# Fitting an antibody to a TfoX N-terminal domain

This site on a TfoX N-terminal domain-containing protein from Pseudomonadota poses a mixed chemical problem. An antibody Fv has to cover a greasy patch of methionines and phenylalanines while accommodating the lysines and arginines around it. Nothing here has been assayed: both the structures and the effects on binding are model predictions.

Target: MAFDEGLAERLRDEFRERHDIAEKRMFGGLAFMLHGHMCVGIVDDTLVVRVGAERYEEALRRAHARPMDFTGRPLTGFVMVAPPGFESDADLSRWVSRALRFNASLPPK

Starting Fv: VH: QVQLQESGAGLVKPSETLSLTCGVAGGSMSGQFWSWIRQPPGKGLEWIGEIDDRGSTDYNPSLKSRVTISVDTSKSQFSLKLSSVTAADTAVYYCARLTSFSLFFPTIAYWGQGTLVTVSS VL: DIQMTQSPSILSASVGDRVTITCRASQSVDRLLAWYQQKPGKAPTLVIYDGYNLHSGVPSRFSGTESGTEFTLTISSLQPDDFATYYCQQYLDTPSTFGQGTKLEIK

Modelled complex:
């Protein structure tokens, strides 16, 4: 298990009023699931945000955002954010809001 | 070189519980994900569910009300119970180890040999 | 649930042939698609992951491609060991779902 526990606590705080979030530990990371869909996650110190294809290019233009490309090609709709990009709680909240917006467009599981 | 071996009764009566165990050899279960998949004779594959080494599960919604997957890391085993079986549950059952090439989206890298379970009176 | 539809259901071919098997997803799977080979009486084995990456030990005659929701598995020069049933699987969303299979048999 290799994910920043401090970031995990900050994300738990972002979701403290919700009862539909489930955490799933994955291969050195932690995923926050909403209605059966991956919403946000953590690997090492990096935030992973599912923004979807429609808003993907806009999200990538944000500071400290980069493609998720573990296998050499990006997964369209997924953005990795380095720590400076969510240093403030306001910046973290904005990334979480992007993920929640996309999740709302998905059918529940 | 992980090796997976399914075991359990090959014949189960209708309305009873199908129970299988997967023995894991050649590696630690720590930090790994495990799965059960089934294949009715002459048909395709169906994902039953998965479990991590701490017991957190995710099930196929079509089976969720009848399925329990459990893990016992001290015995290097994980198990499947499927309650209230019918003839439609006759299948070859595979245990499997998942791997992550894309972090949050595990897929099956290693399969057990499979065991046929027949549901019949 | 994401439905995976394979075509053809049965493919007859000869050693040396180039063959292509198709898998179509009912919605985007973001290249989170695997191909498995299954020989009679045996468990499936992983061939391709993430749409086009060869799993360790798989011969280079196997390749995968992706265009939109359509994925292909190609064997460039069919060998006797390649006659088997092939399945695609999406693993973006649970439940993970498989195509119905394509049986590749000797002509």

Numbering is sequential along each chain, with no antibody scheme applied. Binder residues are labelled heavy or light, and each variant is built on the working design, meaning the best so far.

## The light loops and the edge of CDR-H3

Following light Arg31 to Ala and light Leu32 to Tyr, the target is predicted to be bound worse than by the starting design. Light Tyr32 keeps the contact with target Leu75 and adds Phe78, but alanine gives up the arginine's hydrogen bonds to the target backbone at Arg73 and Pro74. That loss may outweigh the added packing, and the pair is dropped.

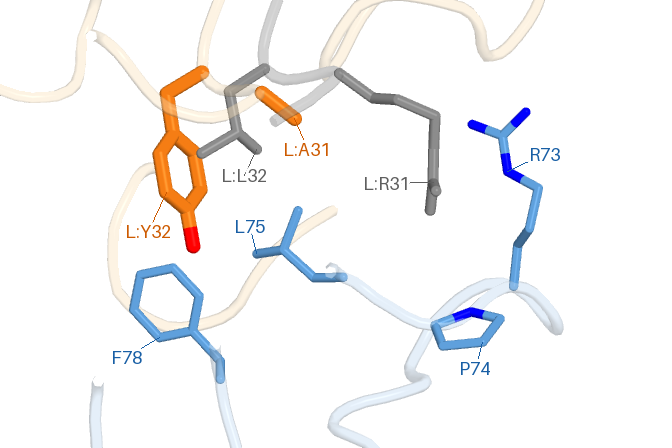
Light Arg31 to Ala and Leu32 to Tyr, with old side chains gray, new ones orange, and target Arg73, Pro74, Leu75 and Phe78 blue. Dashes in these pictures mark polar contacts in a single prediction; the text goes by what most predictions agree on, which may be fewer bonds.

What heavy Ser100 to Met and light Asp50 to Asn do to predicted binding is weaken it. The serine sits against target Phe27, and the aspartate grazes target Thr71. The variant cannot be placed reliably, so there are no new contacts to explain the result, and neither mutation is kept.

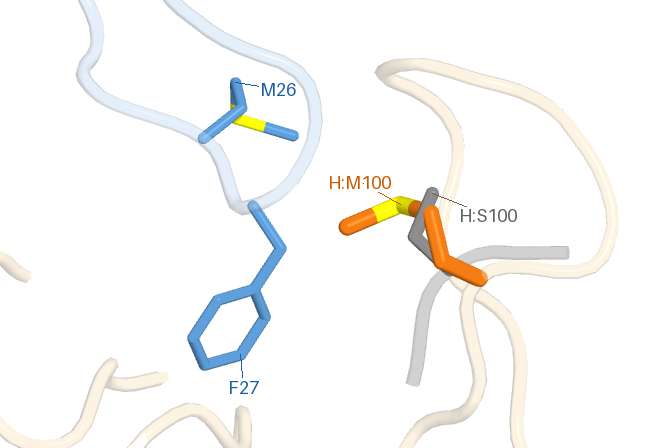
Heavy Ser100 to Met beside target Met26 and Phe27.

Once heavy Thr99 to Val and light Arg31 to Glu are introduced, the modelled interaction weakens. Valine loses a faint contact with target Phe27. Glutamate only brushes target Leu75 and Thr76, and its side chain cannot donate the hydrogen bonds that arginine does, which may be the larger cost. The starting design stays.

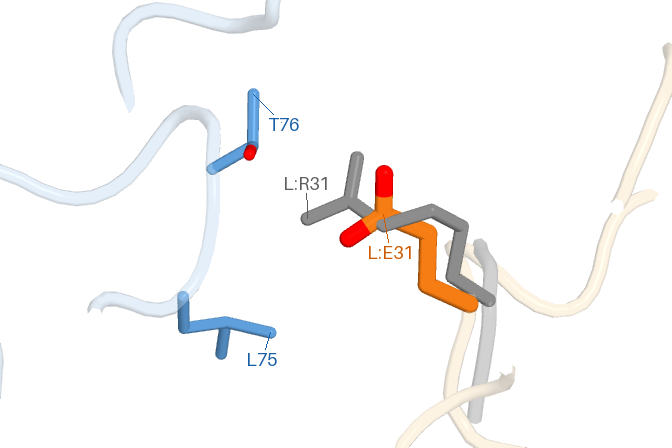
Light Arg31 to Glu near target Leu75 and Thr76, with the old binder overlaid on the new pose.

Following light Leu92 to Met, the target is expected to be bound about as well as by the working design. Methionine settles against target Arg50 and Phe78, which leucine hardly reaches. The added contact brings no clear benefit, so leucine remains.

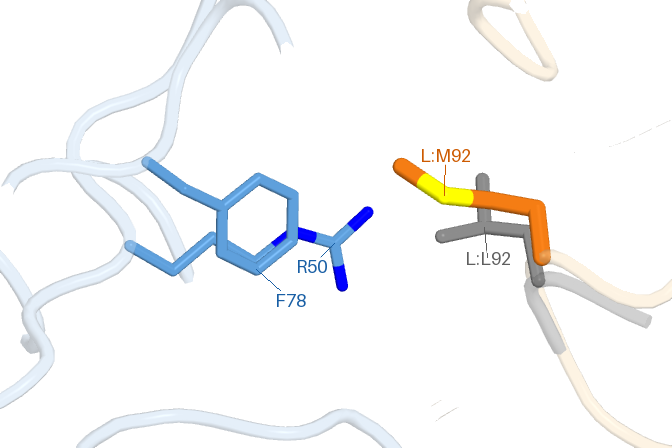
Light Leu92 to Met with target Arg50 and Phe78.

What light Asp30 to Glu does to computed binding is strengthen it. Both acids lie against target Phe78, and the differences appear elsewhere. Light Leu92 now meets target Arg50 and Phe78, while light Arg31 loses its hydrogen bond to target Arg73 and light Asp93 its salt bridge to target Lys109. The longer side chain may let the loops reseat, though these mixed changes give no clear explanation. This variant becomes the working design.

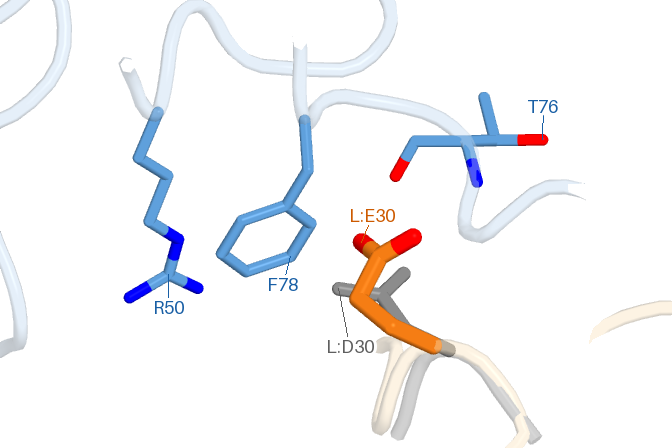
Light Asp30 to Glu among target Arg50, Thr76 and Phe78.

## The acids of CDR-H2

Once heavy Glu50 to Gln and heavy Asp58 to Glu are introduced, the predicted interaction persists essentially unaltered. Both original acids form salt bridges with target Lys24. Afterwards heavy Glu58 holds one and the glutamine is only just in reach, suggesting that one acid can suffice here. The pair is not carried forward.

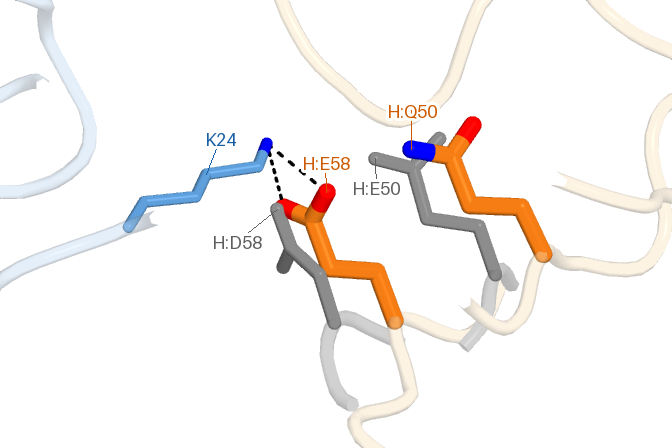
Heavy Glu50 to Gln and Asp58 to Glu around target Lys24.

With heavy Asp52 to Trp, the target is predicted to be bound about as well as before. A salt bridge with target Arg25 gives way to a glancing contact. That bridge may contribute little overall, as is common when water competes for the charges. The aspartate stays.

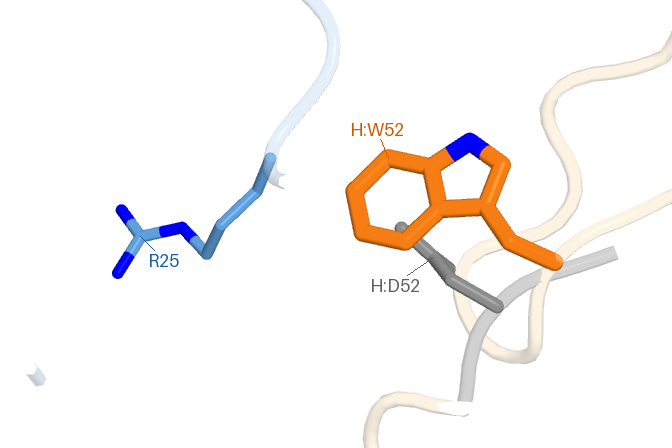
Heavy Asp52 to Trp next to target Arg25.

## The heavy-chain aromatics

The computed effect of heavy Arg54 to Asn and heavy Phe104 to Val is to weaken binding. Asparagine removes a positive charge close to target Arg25, which in principle relieves repulsion. However, the phenylalanine fills a pocket lined by target residues including Met26, Met38, Val43, Val48 and Met68, and valine reaches only Met26 and Met68. An underfilled pocket is the likely cost, and both mutations are discarded.

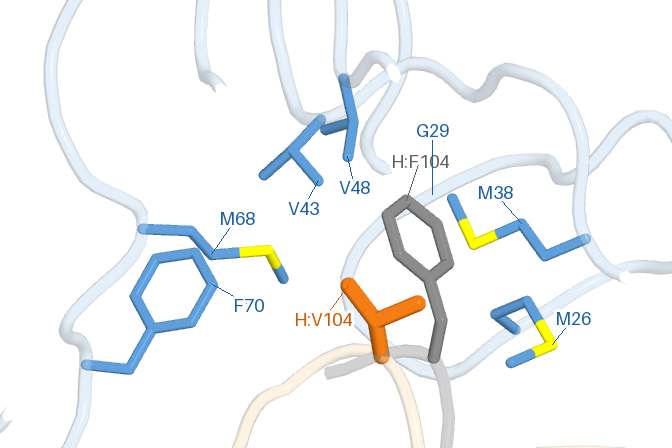
Heavy Phe104 to Val amid target Met26, Met38, Val43, Val48 and Met68.

Once heavy Phe33 to Val and heavy Phe105 to Ser go in, the predicted interaction weakens sharply. The first ring covers target Arg25, Met26 and Phe27, and the second target Met38 and Phe78. No dependable pose emerges without them, so lost hydrophobic packing is only an inference. The working design keeps both rings.

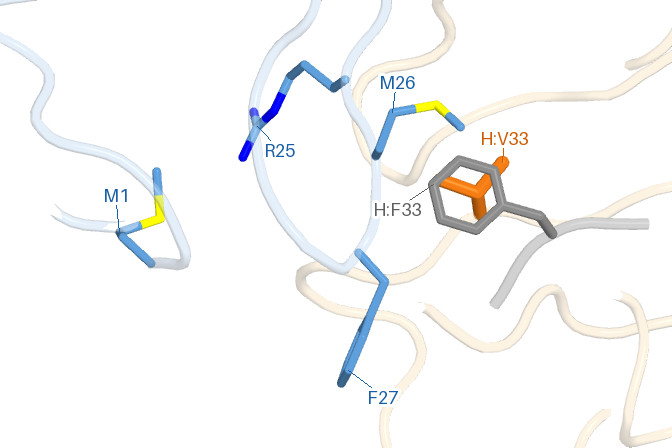
Heavy Phe33 to Val with target Met1, Arg25, Met26 and Phe27.

## Around target Phe70 and Arg73

Following light Arg31 to Tyr and light Tyr52 to Glu, the target is expected to be bound better than by the working design. Light Arg31 has a hydrogen bond to the backbone of target Pro74, whereas its replacement bonds to the backbone of target Arg73 and lies along Arg73, Pro74 and Leu75. Light Glu52 turns a packing contact with target Arg73 into a salt bridge. A more negative surface plausibly suits that arginine, though the two contributions cannot be separated. Both mutations are kept.

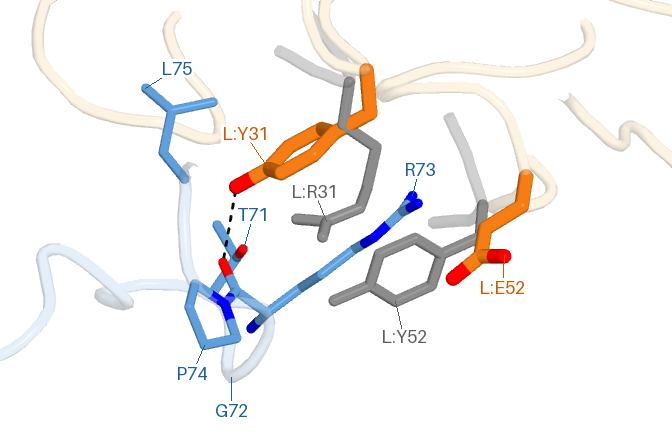
Light Arg31 to Tyr and Tyr52 to Glu along the target loop from Thr71 to Leu75.

What heavy Ser102 to Arg and heavy Leu103 to Ile do to modelled binding is strengthen it. Arginine rests on target Phe70, where serine only skims target Met68 and Thr71. Isoleucine retains leucine's contacts with target Gly28 and Phe70, adds Val43, and makes a main-chain hydrogen bond with target Phe27. Its branching near the backbone may favor a suitable loop shape. The pair joins the working design.

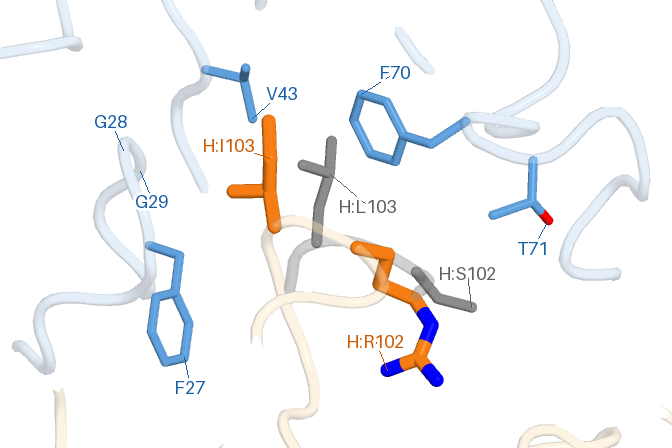
Heavy Ser102 to Arg and Leu103 to Ile near target Phe27, Gly28, Val43 and Phe70.

Once heavy Ile103 to Gly and light Tyr31 to Ile are introduced, the computed interaction weakens greatly. Glycine loses the main-chain bond to target Phe27 and most of the packing. Light Ile31 still touches target Arg73, but lacks a hydroxyl to bond with its backbone and no longer covers target Leu75. Either loss could matter, and neither mutation is retained.

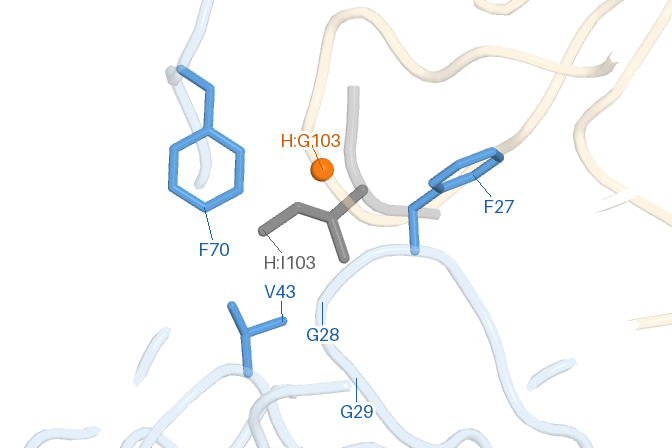
Heavy Ile103 to Gly with target Phe27, Gly28, Val43 and Phe70.

## Target Lys24, His37 and Arg50

Following heavy Glu50 to Trp, the target is predicted to be bound far worse than by the working design. The salt bridge to target Lys24 disappears as the indole meets target Met26. Light Thr94 also loses its main-chain bond to target Gly36, and light Leu92 leaves target Arg50. Since glutamine is tolerated here alongside heavy Glu58, disruptive bulk seems a likelier cause than lost charge alone. Glutamate stays.

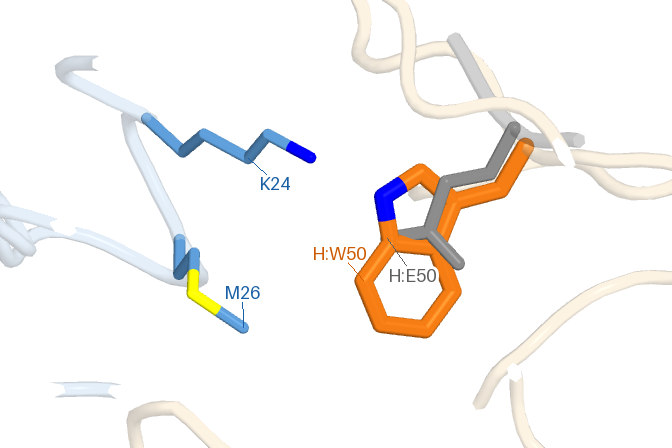
Heavy Glu50 to Trp beside target Lys24 and Met26.

What heavy Leu98 to Tyr and light Asp93 to Tyr do to predicted binding is weaken it severely. Heavy position 98 hardly reaches target Phe27 either way. Light Tyr93 stays against target His37 but forfeits the aspartate's hydrogen bond to it and the salt bridge to target Arg50, while light Thr94 lets go of target Gly36. Damage to this polar network probably contributes, and the pair is dropped.

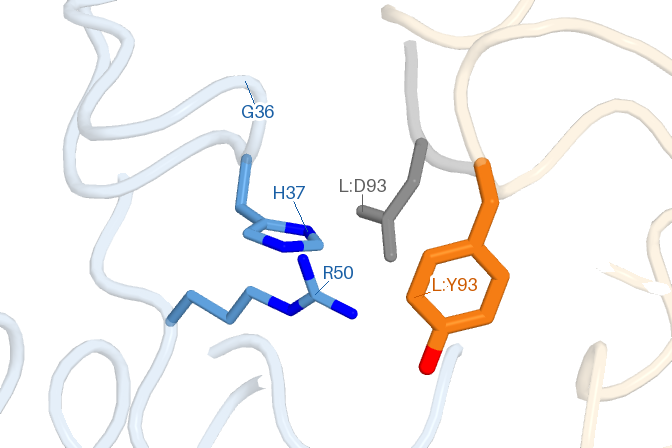
Light Asp93 to Tyr with target Gly36, His37 and Arg50.

Once heavy Ile103 to Gly and light Asp93 to Phe are introduced, the modelled interaction becomes much weaker. Glycine again gives up the bond to target Phe27 and close packing, perhaps by loosening the loop. Phenylalanine can replace neither of the aspartate's polar links to target His37 and Arg50. The cost cannot be assigned to one mutation, and the working design stands.

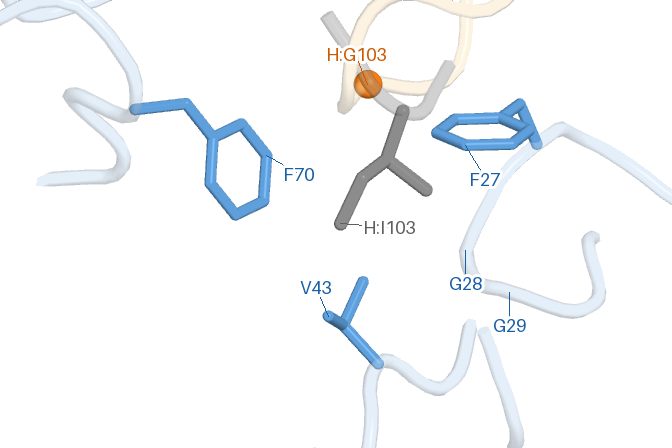
Heavy Ile103 to Gly facing target Phe27, Gly28, Gly29, Val43 and Phe70.

## What the target wants from a binder

The best design carries heavy Ser102 to Arg and Leu103 to Ile, plus light Asp30 to Glu, Arg31 to Tyr and Tyr52 to Glu. It is predicted to bind far better than the start, with a confidently modelled interface.

Final Fv: VH: QVQLQESGAGLVKPSETLSLTCGVAGGSMSGQFWSWIRQPPGKGLEWIGEIDDRGSTDYNPSLKSRVTISVDTSKSQFSLKLSSVTAADTAVYYCARLTSFRIFFPTIAYWGQGTLVTVSS VL: DIQMTQSPSILSASVGDRVTITCRASQSVEYLLAWYQQKPGKAPTLVIYDGENLHSGVPSRFSGTESGTEFTLTISSLQPDDFATYYCQQYLDTPSTFGQGTKLEIK

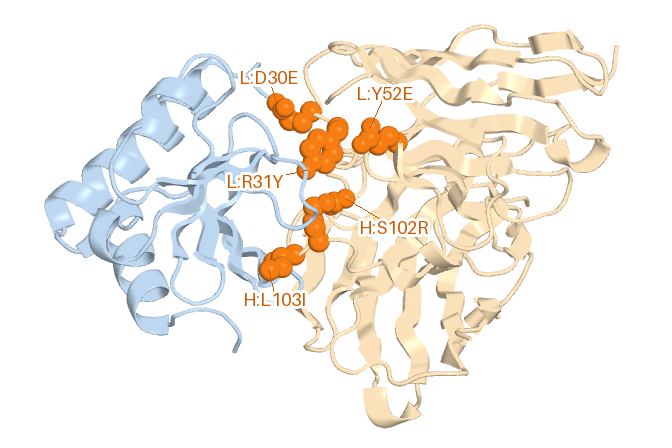
The whole final complex, with the target pale blue, the binder pale orange and the side chains changed from the start as orange spheres.

The predictions favor a hydrophobic center with phenylalanines at heavy 33, 104 and 105, joined by heavy Arg102 and Ile103 against target Phe70. At the rim they favor glutamate at light 30, a hydrogen-bonding aromatic at light 31, an acid at light 52 for target Arg73, and aspartate at light 93 for target His37 and Arg50. Most of these preferences rest on paired mutations, so individual credit is uncertain.

Individual CDR-H2 salt bridges look more negotiable. The changes to avoid, as modelled, are shrinking the central rings, putting glycine at heavy 103, and placing bulky aromatics at heavy 50 or light 93.